# Designing a minibinder against elongation factor 1-beta

The target is elongation factor 1-beta from Methanocella arvoryzae.

Target sequence: MADVVASIRVMPDSADRDLNELMDALKAAVPAGTKFQKFELKPIAFGLKAIMATVTVDDSEGGTEPVEEAWSKVPGVESVNVEATGRAF

Starting binder: SPIILDEHDEADLLRVMNEVITILERAIPRLEALAAGGDREAAETGEAWKEVVEFLRRRREKGKVERARVLIRRIVNVINAQ

Predicted structure:
């Protein structure tokens, strides 16, 4: 069965958060059943940026809920929001 | 007149945070009107400023005004440069 690809938006808790360190912490916190694909930084305004993550999850194993929970607990994370999902090939 | 901020005074930081939110919120409908007329840059700016306002409001709601210090300073600098 094909996995689900998800686009997840992670907001840091401050505009001066070291995003390289935050991305490393997020990558280290990826739970079993989630495959990390990539991060992209999205500038918002006034130096505030979002981390845009692409992950692959098993829809039959809770989908994105495990990675949402894990990433929400990482120090320096304000919010975690799934923005899109689609089937992987 | 310029916005005066003592960013090491929490009460002042909160006062200026509220002022900045008000200024951005008043600007957003104007940007949306320009966007409706086809101005793509206004559309992008309007969406970005909504995200900034939401970020600031979440910091205020959680009592984490200090986490917004750098962002507030940057916005104040932009406003004062006008």
């Amino acid at each position: 069965m094909a996995d689900v690809v998800a686009s997840i938006r992670v907001m840091p808790d401050s505009a001066d958060r070291d995003l390289n360190e935050l991305m490393d912490a997020l990558k280290a916190a990826v739970p079993a059943g989630t495959k990390f694909q990539k991060f992209e930084l999205k500038p918002i305004a006034f130096g505030l940026k979002a981390i845009m993550a692409t992950v692959t999850v098993d829809d039959s194993e809770g989908g994105t809920e495990p990675v949402e929970e894990a990433w929400s607990k990482v120090p320096g994370v304000e919010s975690v929001n799934v923005e899109a999902t689609g089937r992987a090939f | 007149s310029p916005i005066i901020l003592d960013e090491h005074d929490e009460a002042d930081l909160l006062r200026v945070m509220n002022e900045v939110i008000t200024i951005l919120e008043r600007a957003i409908p104007r940007l949306e009107a320009l966007a409706a007329g086809g101005d793509r840059e206004a559309a992008e700016t309007g969406e970005a400023w909504k995200e900034v306002v939401e970020f600031l409001r979440r910091r205020r709601e959680k009592g984490k005004v200090e986490r917004a210090r750098v962002l507030i300073r940057r916005i104040v600098n932009v406003i004062n440069a006008q």

All structures and binding effects described here are computed, not measured.

## Step 1: W49I

W49I, in the binder's second helix, is computed to be neutral. Isoleucine rests against target Phe46 as tryptophan does, so the large ring seems dispensable. The starting design remains the template, the best design so far.

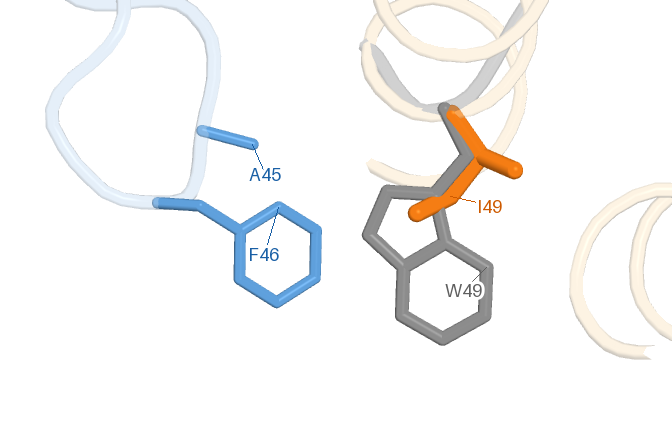
W49I beside target Ala45 and Phe46, with the old side chain gray, the new one orange and target residues blue. Dashes in these pictures mark polar contacts in a single prediction; the text goes by what most predictions agree on, which may be fewer bonds.

## Step 2: E51L + R74N + V78Y

The calculation favors E51L + R74N + V78Y, which becomes the template. In helix 2, Leu51 trades a salt bridge with target Arg9 for packing against it, and still touches target Ile44. In helix 3, Asn74 keeps arginine's hydrogen bond to the backbone of target Phe46, while Tyr78 offers that residue a ring in place of valine. Binder Leu24 now reaches it too. Fuller nonpolar packing may explain the gain, but no single substitution can take credit.

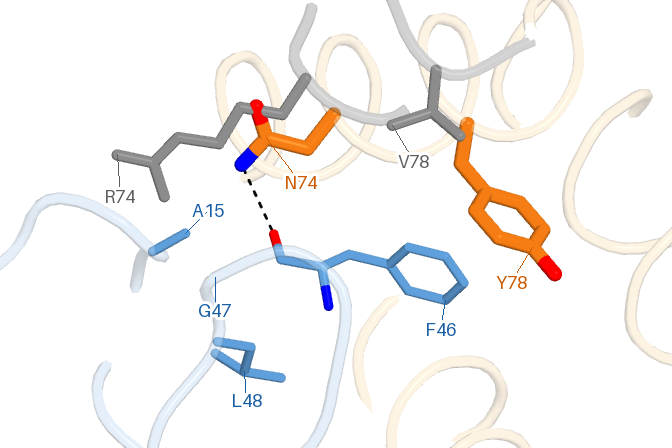
R74N and V78Y near target Ala15, Phe46, Gly47 and Leu48.

## Step 3: F55Y

F55Y, in helix 2, is disfavored by the calculation and dropped. Phe55 lies against target Asp13, Ser14, Leu48 and Glu78. Tyrosine adds hydrogen bonds to the Asp13 and Ser14 backbone but stops packing against Ser14 and Leu48, while binder Arg59 also bonds to the Asp13 backbone. In this setting, the polar gains may not repay the lost packing.

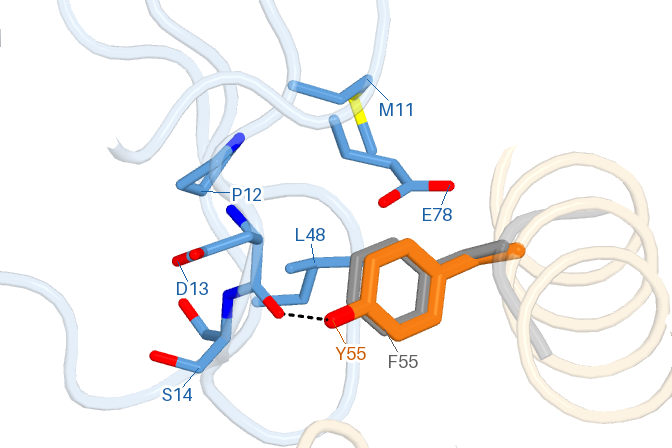
F55Y with target Asp13, Ser14, Leu48 and Glu78.

## Step 4: F55N + V70I + N74T

Together, F55N + V70I + N74T are computed to be strongly unfavorable, so the template stands. They remove the Phe55 ring and alter helix 3 where it meets target Ala15, Asp16 and Phe46. The binder can no longer be placed reliably, leaving no contacts to show which change is responsible.

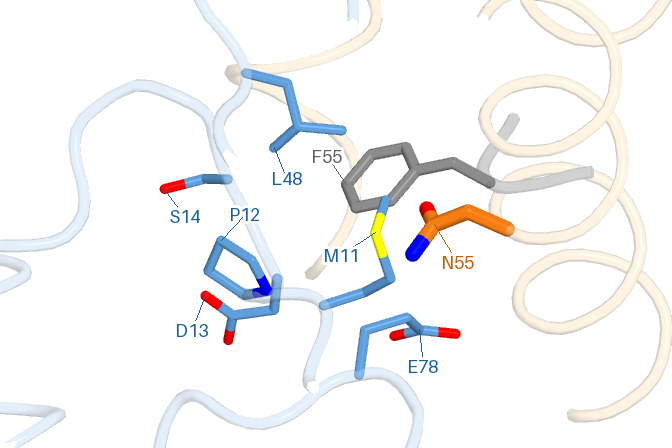
F55N with target Asp13, Ser14, Leu48 and Glu78.

## Step 5: W49F

The calculation is indifferent to W49F, and Trp49 stays. The smaller ring still meets target Phe46, although binder Leu51 loses touch with target Arg9. As with isoleucine, another sizeable hydrophobic side chain appears to suffice.

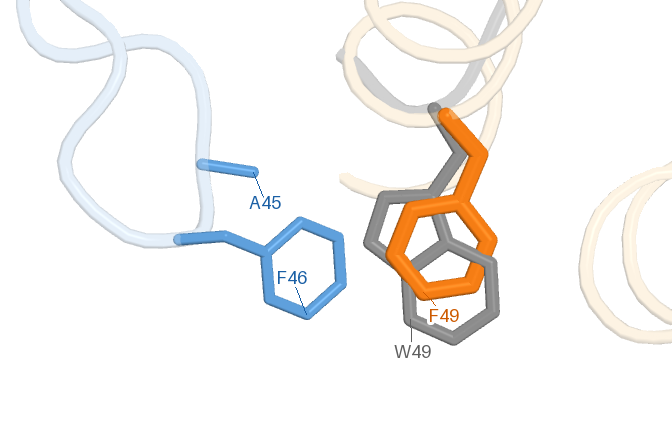
W49F beside target Ala45 and Phe46.

## Step 6: N74R

Restoring arginine with N74R is neither favored nor disfavored, so the template keeps Asn74. Both residues lean on target Phe46 and hydrogen-bond to its backbone. This suggests that the gain in step 2 comes from position 51, position 78 or both.

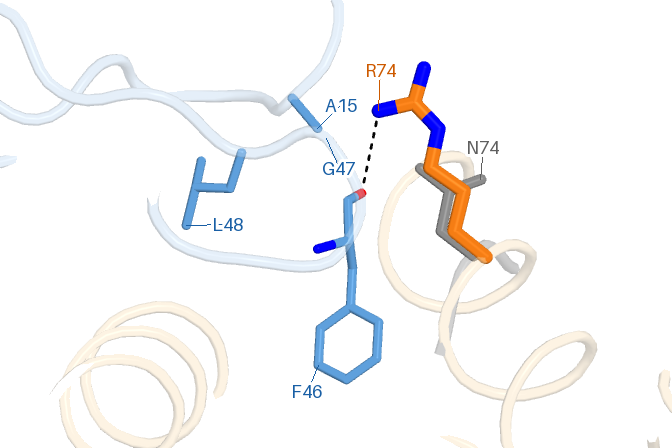
N74R near target Ala15, Phe46 and Gly47.

## Step 7: F55H + R67E + R69K

F55H + R67E + R69K comes out neutral and is not kept. Histidine preserves the ring's contacts with target Asp13, Leu48 and Glu78, but not Ser14. In helix 3, Glu67 replaces a salt bridge to target Asp13 with a nearby like charge, and Lys69 loses arginine's glancing contact with target Asp16. The contacts do not explain why the expected repulsion brings no net penalty.

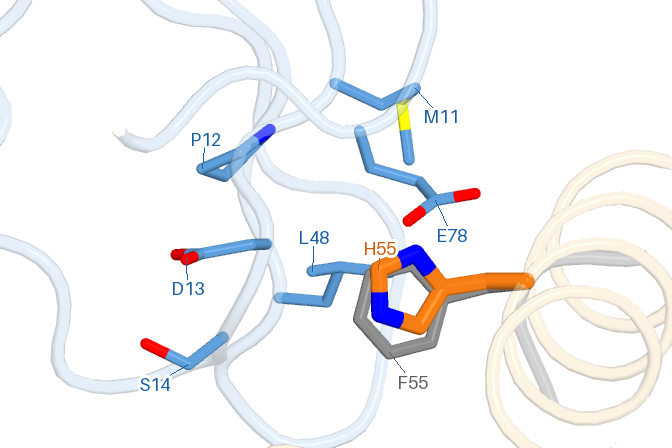
F55H with target Asp13, Leu48 and Glu78.

## Step 8: A48I + F55R + Y78S

The calculation strongly disfavors A48I + F55R + Y78S, leaving the template unchanged. No dependable model of the complex emerges. Isoleucine might crowd target Ile44, which binder Ala48 touches, and the other substitutions remove rings facing target Leu48 and Phe46. These possible causes cannot be separated.

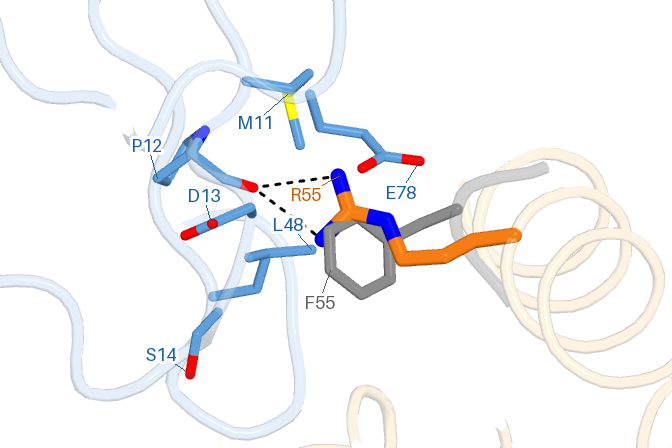
F55R with target Asp13, Leu48 and Glu78.

## Step 9: L51D

L51D makes no appreciable computed difference, and Leu51 is retained. Aspartate gives up leucine's packing against target Arg9 and Ile44 for a salt bridge with Arg9. Arginine has both a hydrocarbon stem and a charged tip, which may be why either partner works.

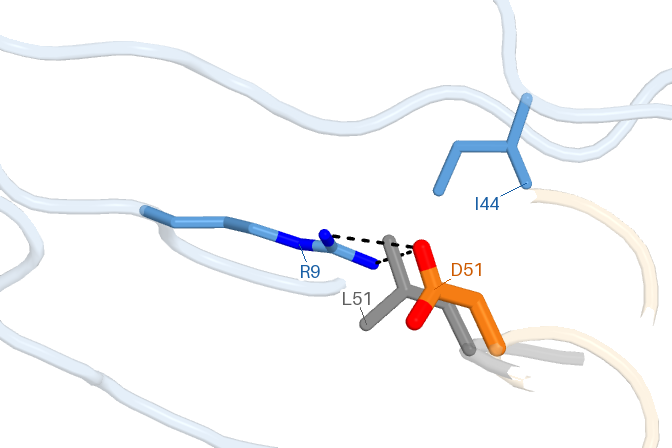
L51D beside target Arg9 and Ile44.

## Step 10: R59L

R59L, in helix 2, is computed to be favorable and enters the template. Arginine's salt bridge with target Glu78 gives way to leucine packing against the same strand residue. Binder Arg58 and Lys62 already pair with that glutamate, so a compact nonpolar neighbor may be worth more than another flexible positive charge.

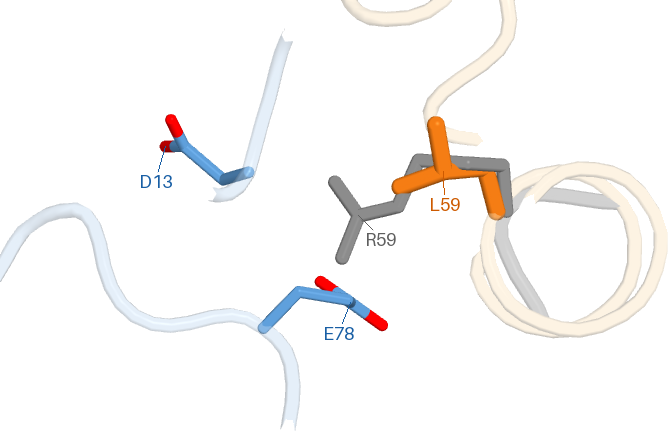
R59L near target Asp13 and Glu78.

## Step 11: F55K

F55K is neutral in the calculation and is set aside. Lysine keeps contact with target Leu48, hydrogen-bonds to the backbone of target Pro12 and forms a salt bridge with target Glu78. However, the ring's packing against target Asp13 and Ser14 disappears, as does binder Lys62's bridge to Glu78. Gains and losses plausibly cancel.

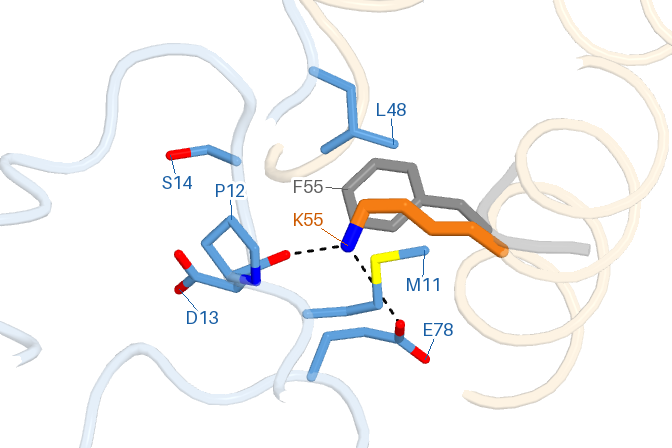
F55K with target Pro12, Leu48 and Glu78.

## Step 12: F55Y

On the Leu59 template, F55Y is slightly favored by the calculation and is carried forward. Tyrosine now hydrogen-bonds to the backbone of target Pro12, Asp13 and Ser14. It keeps phenylalanine's packing against target Leu48 and Glu78, and also meets Met11 and Pro12.

Only position 59 differs from step 3, where the same substitution is disfavored. Arg59 may compete for the Asp13 backbone or displace the ring, whereas leucine may let it settle.

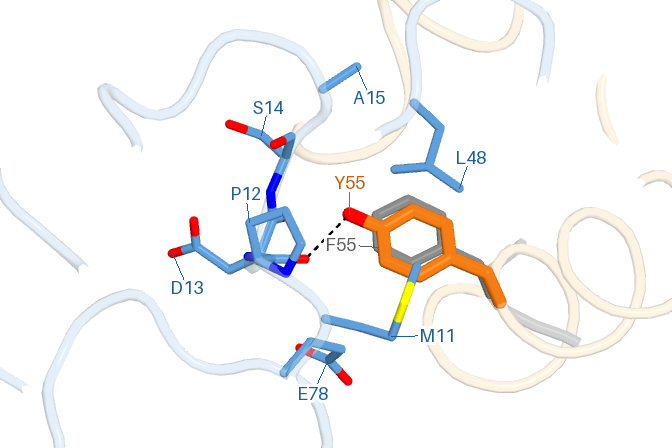
F55Y with target Met11, Pro12, Asp13, Ser14 and Leu48.

## Step 13: E10P + E61S + Y78F

The computed effect of E10P + E61S + Y78F is neutral, so the template holds. Positions 10, in helix 1, and 61, in helix 2, make no lasting target contact before or after. Binder Phe78 meets target Phe46 as tyrosine does, suggesting that this hydroxyl matters little.

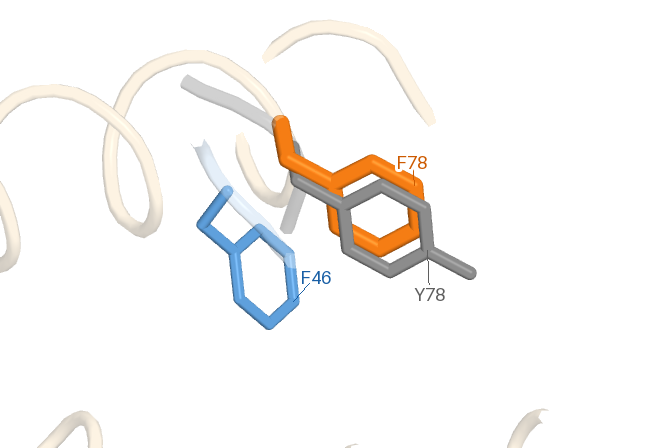
Y78F beside target Phe46.

## Step 14: V70F

V70F, in helix 3, is computed to be neither favorable nor unfavorable, and valine stays. Both side chains lie against Ala15 and Asp16 in a target loop, and the extra bulk finds no new partner.

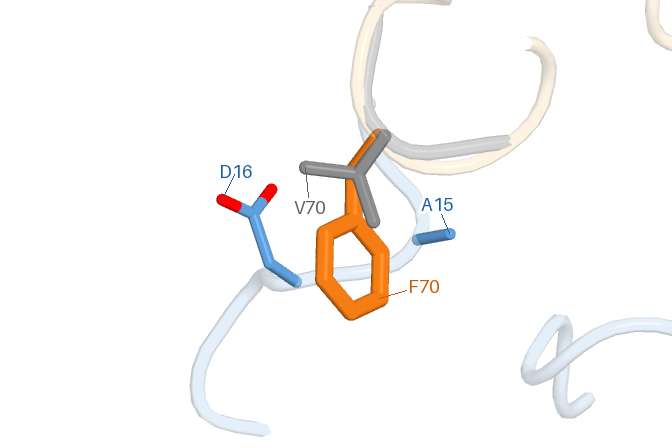
V70F beside target Ala15 and Asp16.

## The final design: E51L + F55Y + R59L + R74N + V78Y

The best design overall is the template from step 12. The calculation strongly favors it over the start and predicts its interface with confidence.

Final binder: SPIILDEHDEADLLRVMNEVITILERAIPRLEALAAGGDREAAETGEAWKLVVEYLRRLREKGKVERARVLIRNIVNYINAQ

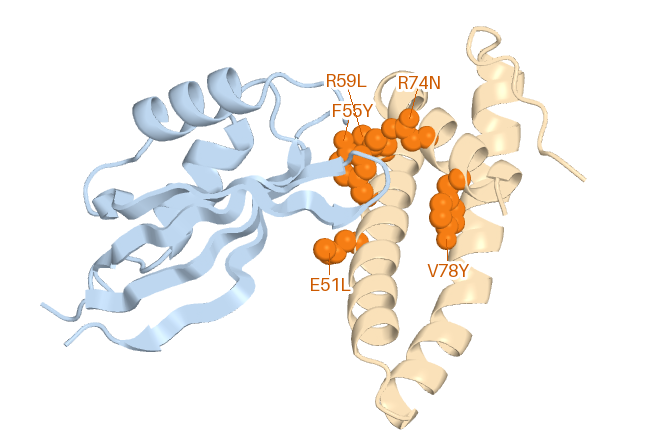
The final complex, with the target pale blue, the binder pale orange and side chains that differ from the start as orange spheres.

## What this target wants from a binder

The predictions favor a hydrophobic cradle for target Phe46, built from binder Leu24, Trp49, Val52, Leu71, Ile75 and Tyr78. Position 49 also accepts isoleucine or phenylalanine, and position 78 phenylalanine. Asparagine or arginine at 74 supplies a hydrogen bond to the Phe46 backbone.

At binder position 55, the calculation slightly prefers a tyrosine that both packs and bonds to the target backbone from Pro12 to Ser14, provided position 59 is leucine. Around target Glu78, it favors that leucine alongside the binder's positive Arg58, Lys62 and Lys64. Position 51, facing target Arg9, can be leucine or aspartate, and extra bulk at 70 brings no predicted benefit.

The predictions argue against pairing Tyr55 with Arg59. They also warn against replacing the ring at 55 while changing other interface positions: both such combinations are strongly disfavored, although lysine alone is tolerated there.